A histidine on a helix of ClpS, the ATP-dependent Clp protease adapter protein, marks a site where hydrophobic side chains meet an acidic loop. Here a nanobody is edited against that site, with each design built on the best so far, the incumbent. Every structure and outcome is a prediction, and none rests on a binding measurement.

Target: MVKEVPDQTPNNDEEGVITKEPPKSKKRKKPQKPGKFAVILHNDDYTPMEFVVYALQEVFNHPFDRAERIMLSVHKEGMGVAGIYRLEIAETKAYETAELAKENQYPLKITIEEIVE

Starting nanobody: QVQLQESGGGLVQPGGSLRLSCAASGSDIVYSRLGWYRQAPGKQREQVATINGFGSTNYADSVKGRFTISRDNAKNTVYLQMNSLKPEDTAVYYCNAILLRLRNLGENSWGQGTQVTVSS

Co-folded model of the target and the binder:
């Protein structure tokens, strides 16, 4: 029994810079596996640490301890993986995070990177 | 830049109560750690209570059970409810705000202070 890779695994730090279209039905032949995409938060000089933790809890549903660790990765390493999803969900979460930052006038940069499996 | 203004200090008898308020202005206060500190004449300033943006609190041992810190983010205000006051609580009370940013460019802001006197 072949198990599909979950498309909402939020804790994978793998990097991939290959953009794939979301899968479309290709006539029931061995369909392309839907791509996984990492939502990545980037460091800056203005965004509050507590805002990042709040966004990781509200948008990505992380418990506090995990949200804090991801925020610290952004602080210490320049970036952190907020979650890993199929493209549509990754785009939705990146958009929600960007809107939340925009509402607070924070320059938080959010990117989406395809994970090559 | 955060500006802080304390109010609610005054003279009270031992066993009495006071409620201090600190109105904050400026951006980002909801994502700041807020706190109350106090300084008696000739003594070092000491932490009394803190509260972060998630509601987590810390208290000095000398005030646990008697003082309660709270915040109202809609009003950008932090409160210190002080019950069962003792003469040793006599001090100038200062409001404090600490904002940490992702690249560790933090801001530390203080109010001007409000006098609390507990007199027998």
């Amino acid at each position: 029994m072949v198990k599909e890779v979950p498309d909402q695994t939020p804790n994978n730090d793998e990097e991939g810079v290959i953009t794939k279209e979301p899968p479309k039905s290709k006539k029931r032949k061995k369909p392309q596996k839907p791509g996984k995409f990492a939502v990545i938060l980037h460091n800056d000089d203005y965004t509050p640490m507590e805002f990042v933790v709040y966004a990781l809890q509200e948008v990505f549903n992380h418990p506090f301890d995990r949200a804090e660790r991801i925020m610290l990765s952004v602080h210490k390493e320049g970036m952190g993986v907020a979650g890993i999803y199929r493209l549509e969900i990754a785009e939705t979460k990146a958009y929600e995070t960007a809107e939340l930052a925009k509402e607070n006038q924070y320059p938080l940069k959010i990117t989406i990177e395809e994970i090559v499996e | 830049q955060v500006q802080l203004q304390e109010s609610g200090g005054g003279l009270v008898q031992p066993g009495g109560s006071l409620r201090l308020s600190c109105a904050a202005s400026g951006s980002d206060i909801v994502y700041s750690r807020l706190g109350w500190y106090r300084q008696a004449p000739g003594k070092q300033r000491e932490q009394v209570a803190t509260i972060n943006g998630f509601g987590s609190t810390n208290y000095a041992d000398s005030v646990k059970g008697r003082f309660t810190i709270s915040r109202d983010n809609a009003k950008n205000t932090v409160y210190l409810q002080m019950n069962s006051l003792k003469p040793e609580d006599t001090a100038v009370y200062y409001c404090n705000a600490i904002l940490l940013r992702l690249r560790n460019l933090g801001e530390n802001s203080w109010g001007q202070g409000t006098q609390v006197t507990v007199s027998s």

Numbering runs sequentially along each chain. At the start, the binder's CDR3 lies along target residues 43 to 49 and reaches that histidine, His75, while CDR1 and CDR2 meet the helix carrying target Glu50.

## Design 1: Y31F, N52R, F54I

Together, Y31F, N52R and F54I are expected to help, and they become the incumbent. Binder Asn52 only grazes target Glu50, whereas Arg52 forms salt bridges with Glu50 and Glu68 and leans on Phe64. Binder Arg33 also pairs with Glu50.

Binder Phe31 keeps the tyrosine's contacts, and Ile54 retains target Tyr54 while trading Glu50, Val53 and Phe64 for Gln57. Charge pairing plausibly explains the gain, though no edit is isolated.

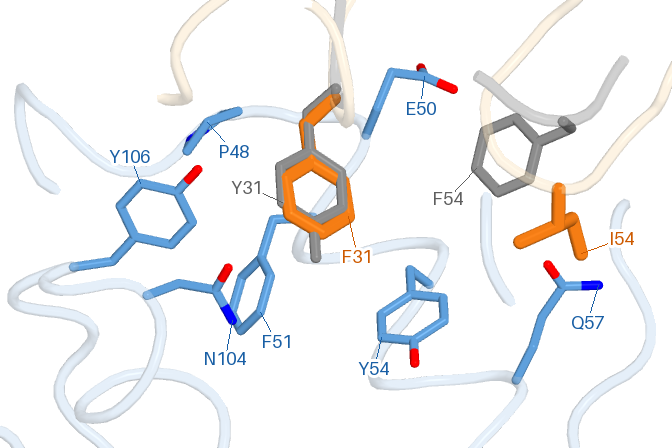
Y31F and F54I near target Phe51, Tyr54 and Gln57, with old side chains gray, new ones orange and target residues blue. Each close-up shows one of several predicted models, with close polar atoms joined by dashes; the discussion ignores those that don't recur across predictions.

## Design 2: N104G

N104G is expected to help and is carried forward. Binder Asn104 has no stable contact in the incumbent, but Gly104 makes a backbone hydrogen bond with target Asp45. Glycine's flexibility may let the loop settle closer. The gain comes despite binder Ile54 leaving target Tyr54 and Gln57.

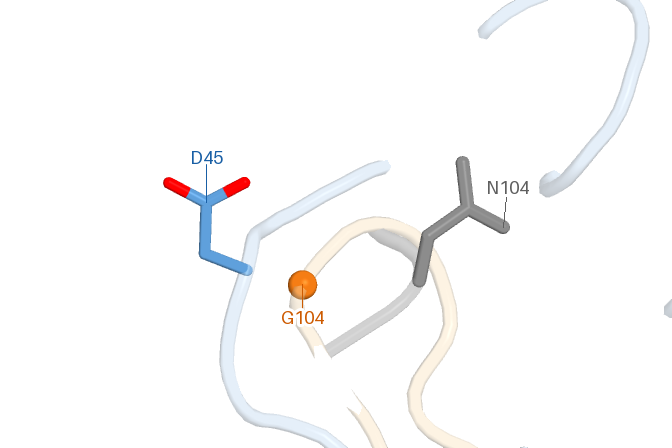
N104G beside target Asp45, with the old binder overlaid on the new pose.

## Design 3: R52S, L100I, L102F

R52S, L100I and L102F are expected to hurt badly, and the binder can no longer be placed reliably. Serine removes the charge facing target Glu50 and Glu68, isoleucine adds branching near the backbone bond to Met49, and phenylalanine may crowd Val52 and Val74. Any of these could contribute.

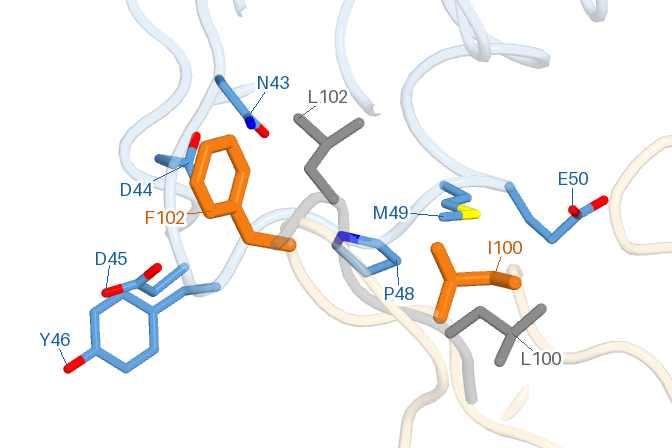
L102F and L100I overlaid on the earlier pose, near target Asn43, Asp45 and Met49.

## Design 4: F31L, L102V, R103D

Combining F31L, L102V and R103D is expected to hurt severely. With no dependable pose, only the old contacts offer clues. The binder loses its ring against target Phe51 and Tyr54, shortens its reach toward Val52 and Val74, and puts an acid where arginine pairs with target Asp45.

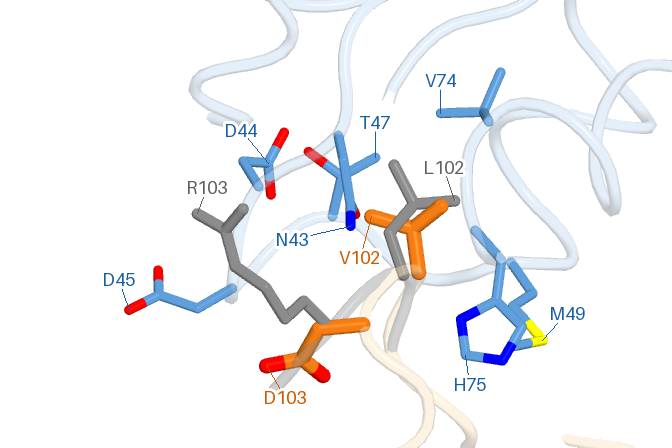
L102V and R103D with target Asp44, Asp45, Val74 and His75.

## Design 5: R101Y

R101Y is expected to make little difference, so the incumbent stays. Like the arginine, binder Tyr101 rests against target Asp45 and Tyr46. It adds Pro48 but drops the hydrogen bond to Tyr46's backbone. Elsewhere, binder Ile54 regains contact and Gly104 loses its backbone bond. A positive charge at 101 seems dispensable.

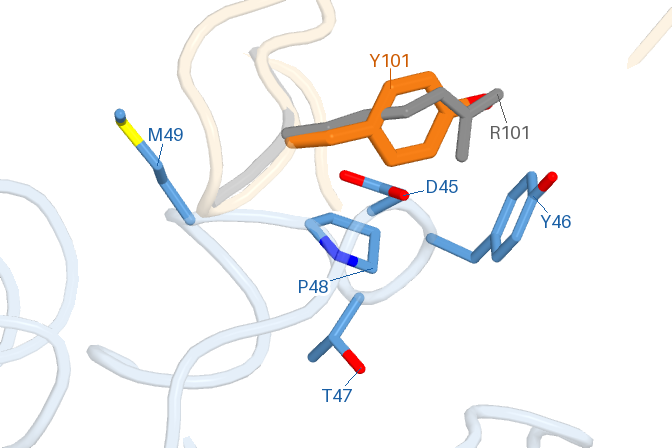
R101Y beside target Asp45, Tyr46 and Pro48.

## Design 6: L100M, R101I, R103N

L100M, R101I and R103N are expected to be roughly neutral and are not kept. Binder Met100 preserves the packing and backbone bond with target Met49, and Ile101 lies along target Asp45 to Pro48. Binder Asn103 keeps the backbone bond to target Asp44 and replaces the Asp45 salt bridge with a hydrogen bond. The surviving backbone pairing may explain this tolerance.

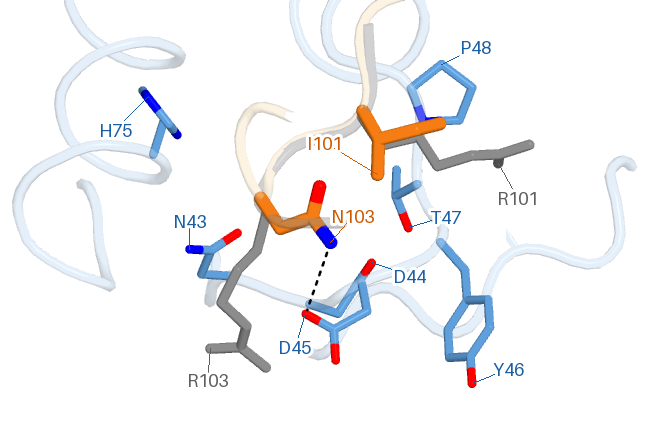
R101I and R103N along target Asn43 to Pro48.

## Design 7: S32Y, R33K, L102D

S32Y, R33K and L102D are expected to hurt greatly. Binder Asp102 hydrogen-bonds to target Asn43 and His75, but abandons Val52 and Val74 and sits near the like charge of Asp45. Binder Lys33 touches target Glu50 without the salt bridge, while position 32 still only brushes it. The misplaced acid is a likely cause, though not an isolated one.

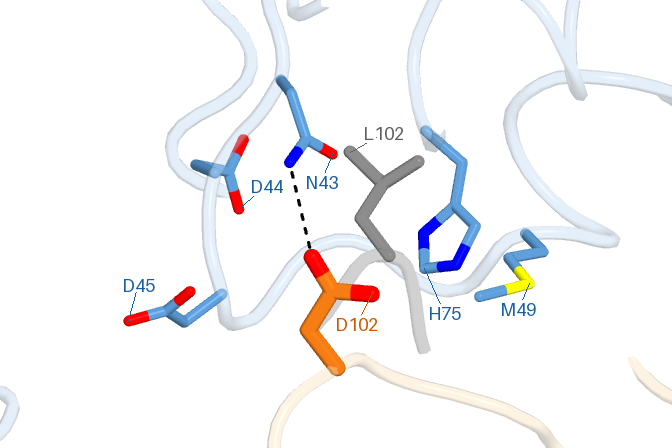
L102D near target Asn43, Asp45 and His75, with the old binder overlaid on the new pose.

## Design 8: F31L, L99D, G104L

The set F31L, L99D and G104L is expected to hurt sharply, leaving the binding geometry uncertain. It removes the binder's ring from target Phe51 and Tyr54, offers a charge to nonpolar target Pro48, and may restrict the turn that reaches target Asp45. These effects cannot be separated.

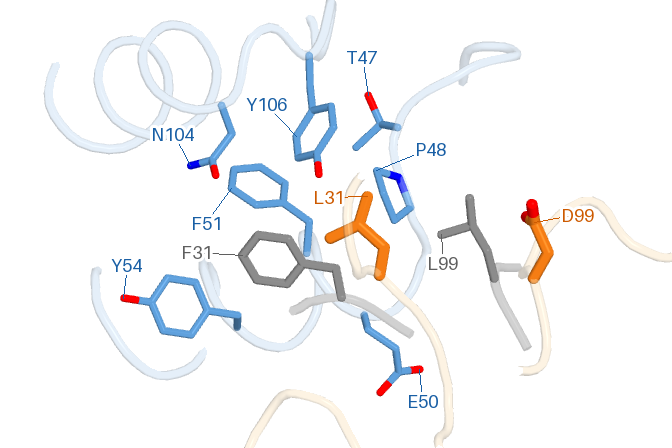
F31L and L99D overlaid on the earlier pose, near target Pro48, Phe51 and Tyr54.

## Design 9: L102N

L102N alone is expected to hurt badly, and no trustworthy pose emerges. In the incumbent, binder Leu102 nestles among target Asn43, Asp44, Thr47, Val52 and Val74, with its backbone bonded to Thr47 and His75. Asparagine is similar in size but polar, which suggests that this pocket needs a hydrophobic occupant.

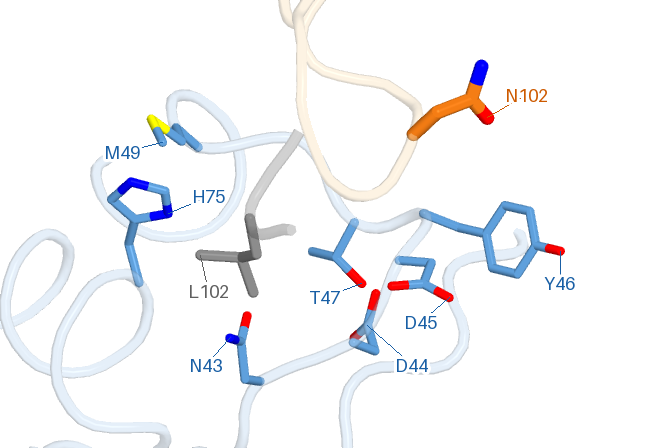
L102N overlaid on the earlier pose, near target Asn43, Thr47 and His75.

## Design 10: F31Y, R52A, S56T

F31Y, R52A and S56T are expected to hurt a great deal. Binder Tyr31 keeps the same neighbors, but Ala52 cannot form the salt bridges to target Glu50 and Glu68, and neither it nor Thr56 holds target Phe64. The lost arginine is the likeliest cause, judging from contacts alone.

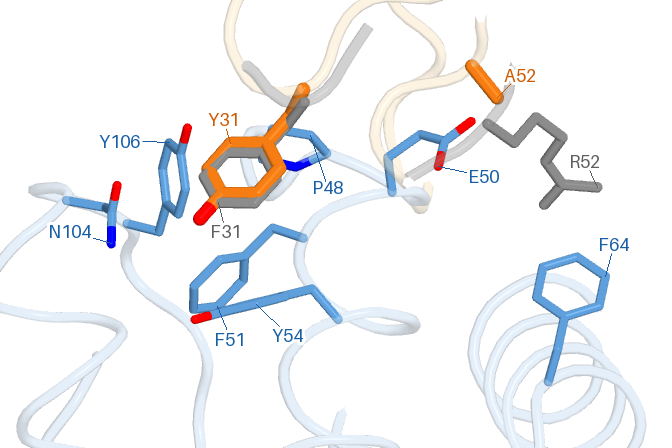
F31Y and R52A with target Glu50, Tyr54 and Phe64.

## Design 11: F31Y, R52D, L100I

Making F31Y, R52D and L100I together is expected to hurt severely. The complex has no well-defined arrangement, but binder Asp52 would plausibly repel target Glu50 and Glu68. Isoleucine may also sit poorly against target Met49, while tyrosine simply restores the binder's starting residue.

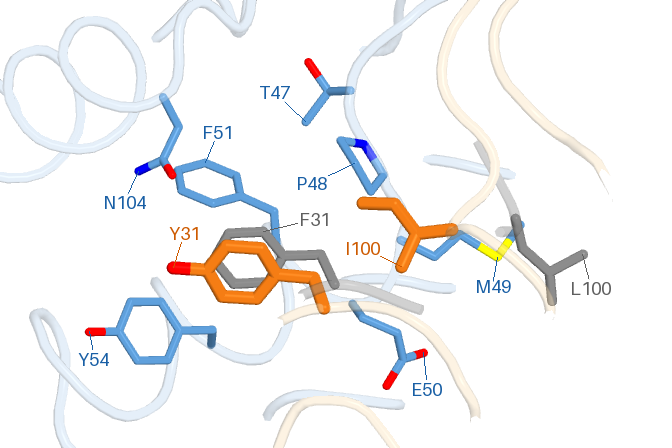
F31Y and L100I overlaid on the earlier pose, near target Met49, Phe51 and Tyr54.

## Design 12: R33W

R33W is expected to hurt. Binder Trp33 still lies against target Glu50 and hydrogen-bonds to it, but the salt bridge is gone. In the binder's CDR2, Gly53 and Ile54 gain contacts while Ser56 leaves target Phe64. Those gains apparently do not replace the charge pair.

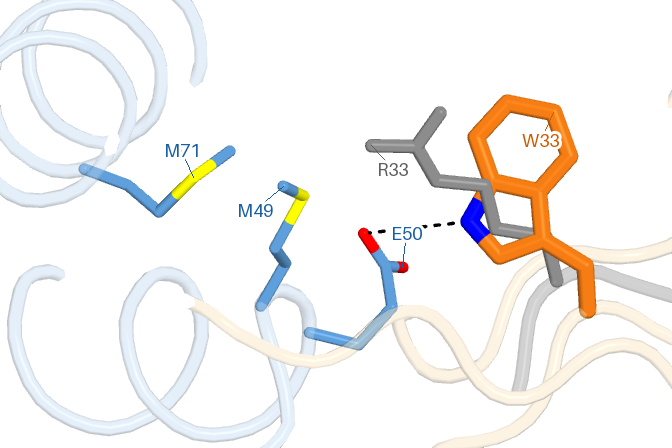
R33W beside target Met49, Glu50 and Met71.

## Design 13: S56F

S56F is expected to change little, and the incumbent stands. Serine and phenylalanine both touch target Phe64, and the larger ring finds no further partner, suggesting that extra bulk here adds little.

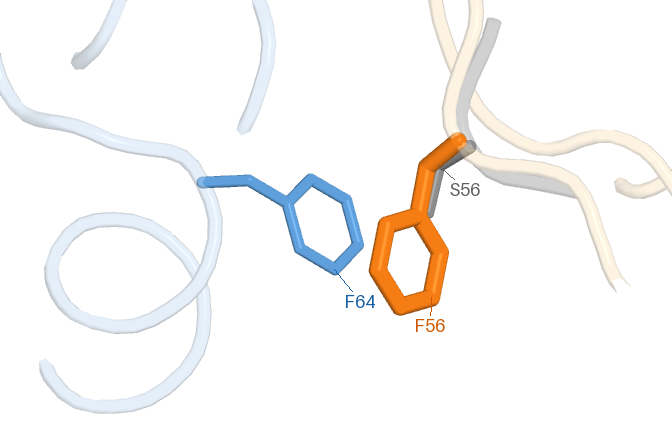
S56F beside target Phe64.

## Design 14: L102F

By itself, L102F is expected to hurt greatly, with no convincing placement of the binder. Phenylalanine is hydrophobic like the leucine it replaces, so that property is not enough. The space by target Val52 and Val74 probably suits leucine's shape better than a broad, rigid ring.

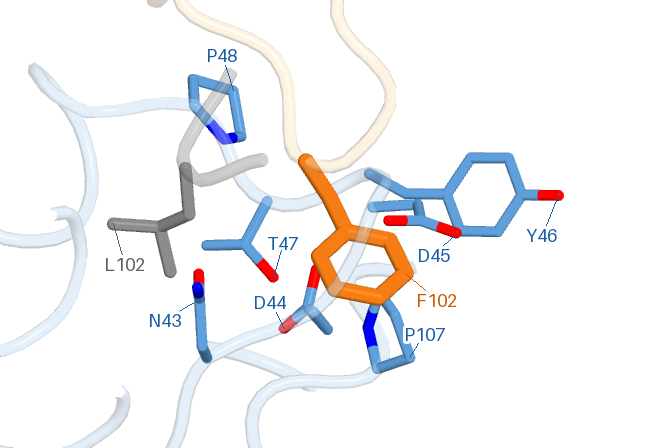
L102F overlaid on the earlier pose, along target Asn43 to Pro48.

## Design 15: F31R, R52Y, G104Q

F31R, R52Y and G104Q are expected to hurt heavily, and the pose is unresolved. The edits bring charge to the aromatic patch around target Phe51, remove it from beside target Glu50 and Glu68, and replace the binder's flexible glycine. Each is a plausible liability.

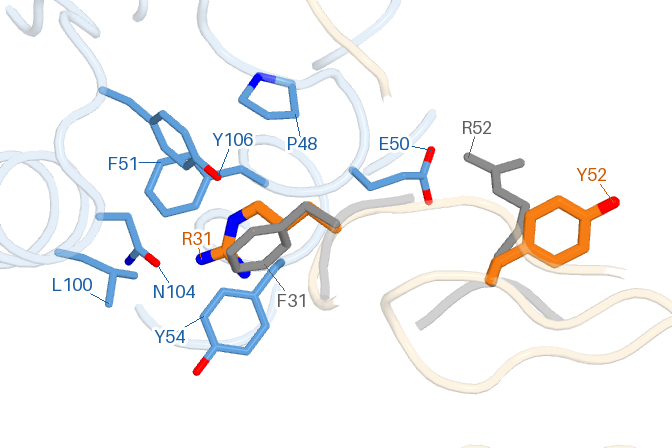
F31R and R52Y overlaid on the earlier pose, near target Glu50, Phe51 and Tyr106.

## Design 16: L100G

L100G is expected to hurt badly. Binder Leu100 both presses against target Met49 and bonds to its backbone, whereas Gly100 merely skims Thr47 to Met49. The binder shifts, and its Ser56 and Gly104 lose their contacts too. The leucine side chain may hold the loop in register.

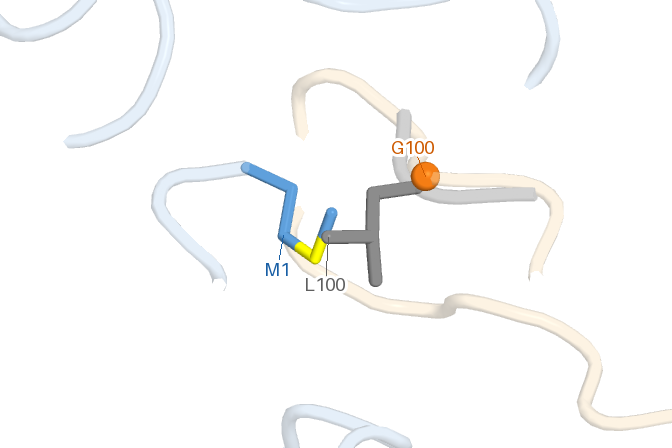
L100G with target Met1, the old binder overlaid on the new pose.

## What ClpS wants

The best overall is design 2, which carries Y31F, N52R, F54I and N104G and is predicted to be far better than the start.

Final nanobody: QVQLQESGGGLVQPGGSLRLSCAASGSDIVFSRLGWYRQAPGKQREQVATIRGIGSTNYADSVKGRFTISRDNAKNTVYLQMNSLKPEDTAVYYCNAILLRLRGLGENSWGQGTQVTVSS

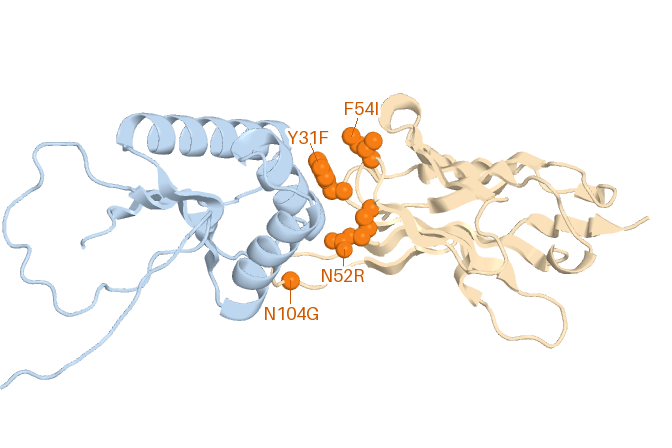
The final complex, with the target pale blue, the binder pale orange and side chains that differ from the start as orange spheres.

The predictions favor a CDR3 whose backbone pairs with target Asp44, Asp45, Thr47 and Met49. Its anchors are leucine at binder position 102, against target Val52 and Val74, and a sizeable hydrophobic side chain at 100, leucine or apparently methionine. Glycine is preferred at binder 104, while 56, 101 and probably 103 allow more variety.

Along the target's helices, the predictions favor binder arginines at 33 and 52, both facing target Glu50 and the latter also Glu68, and an aromatic ring at binder 31 against target Pro48, Phe51, Tyr54 and Tyr106. The support for 31 and 52 comes only from combined edits.

They disfavor a polar side chain or bulky ring at binder 102, glycine at 100, and loss of the salt bridges to target Glu50. More tentatively, they argue against adding acids opposite this already acidic surface.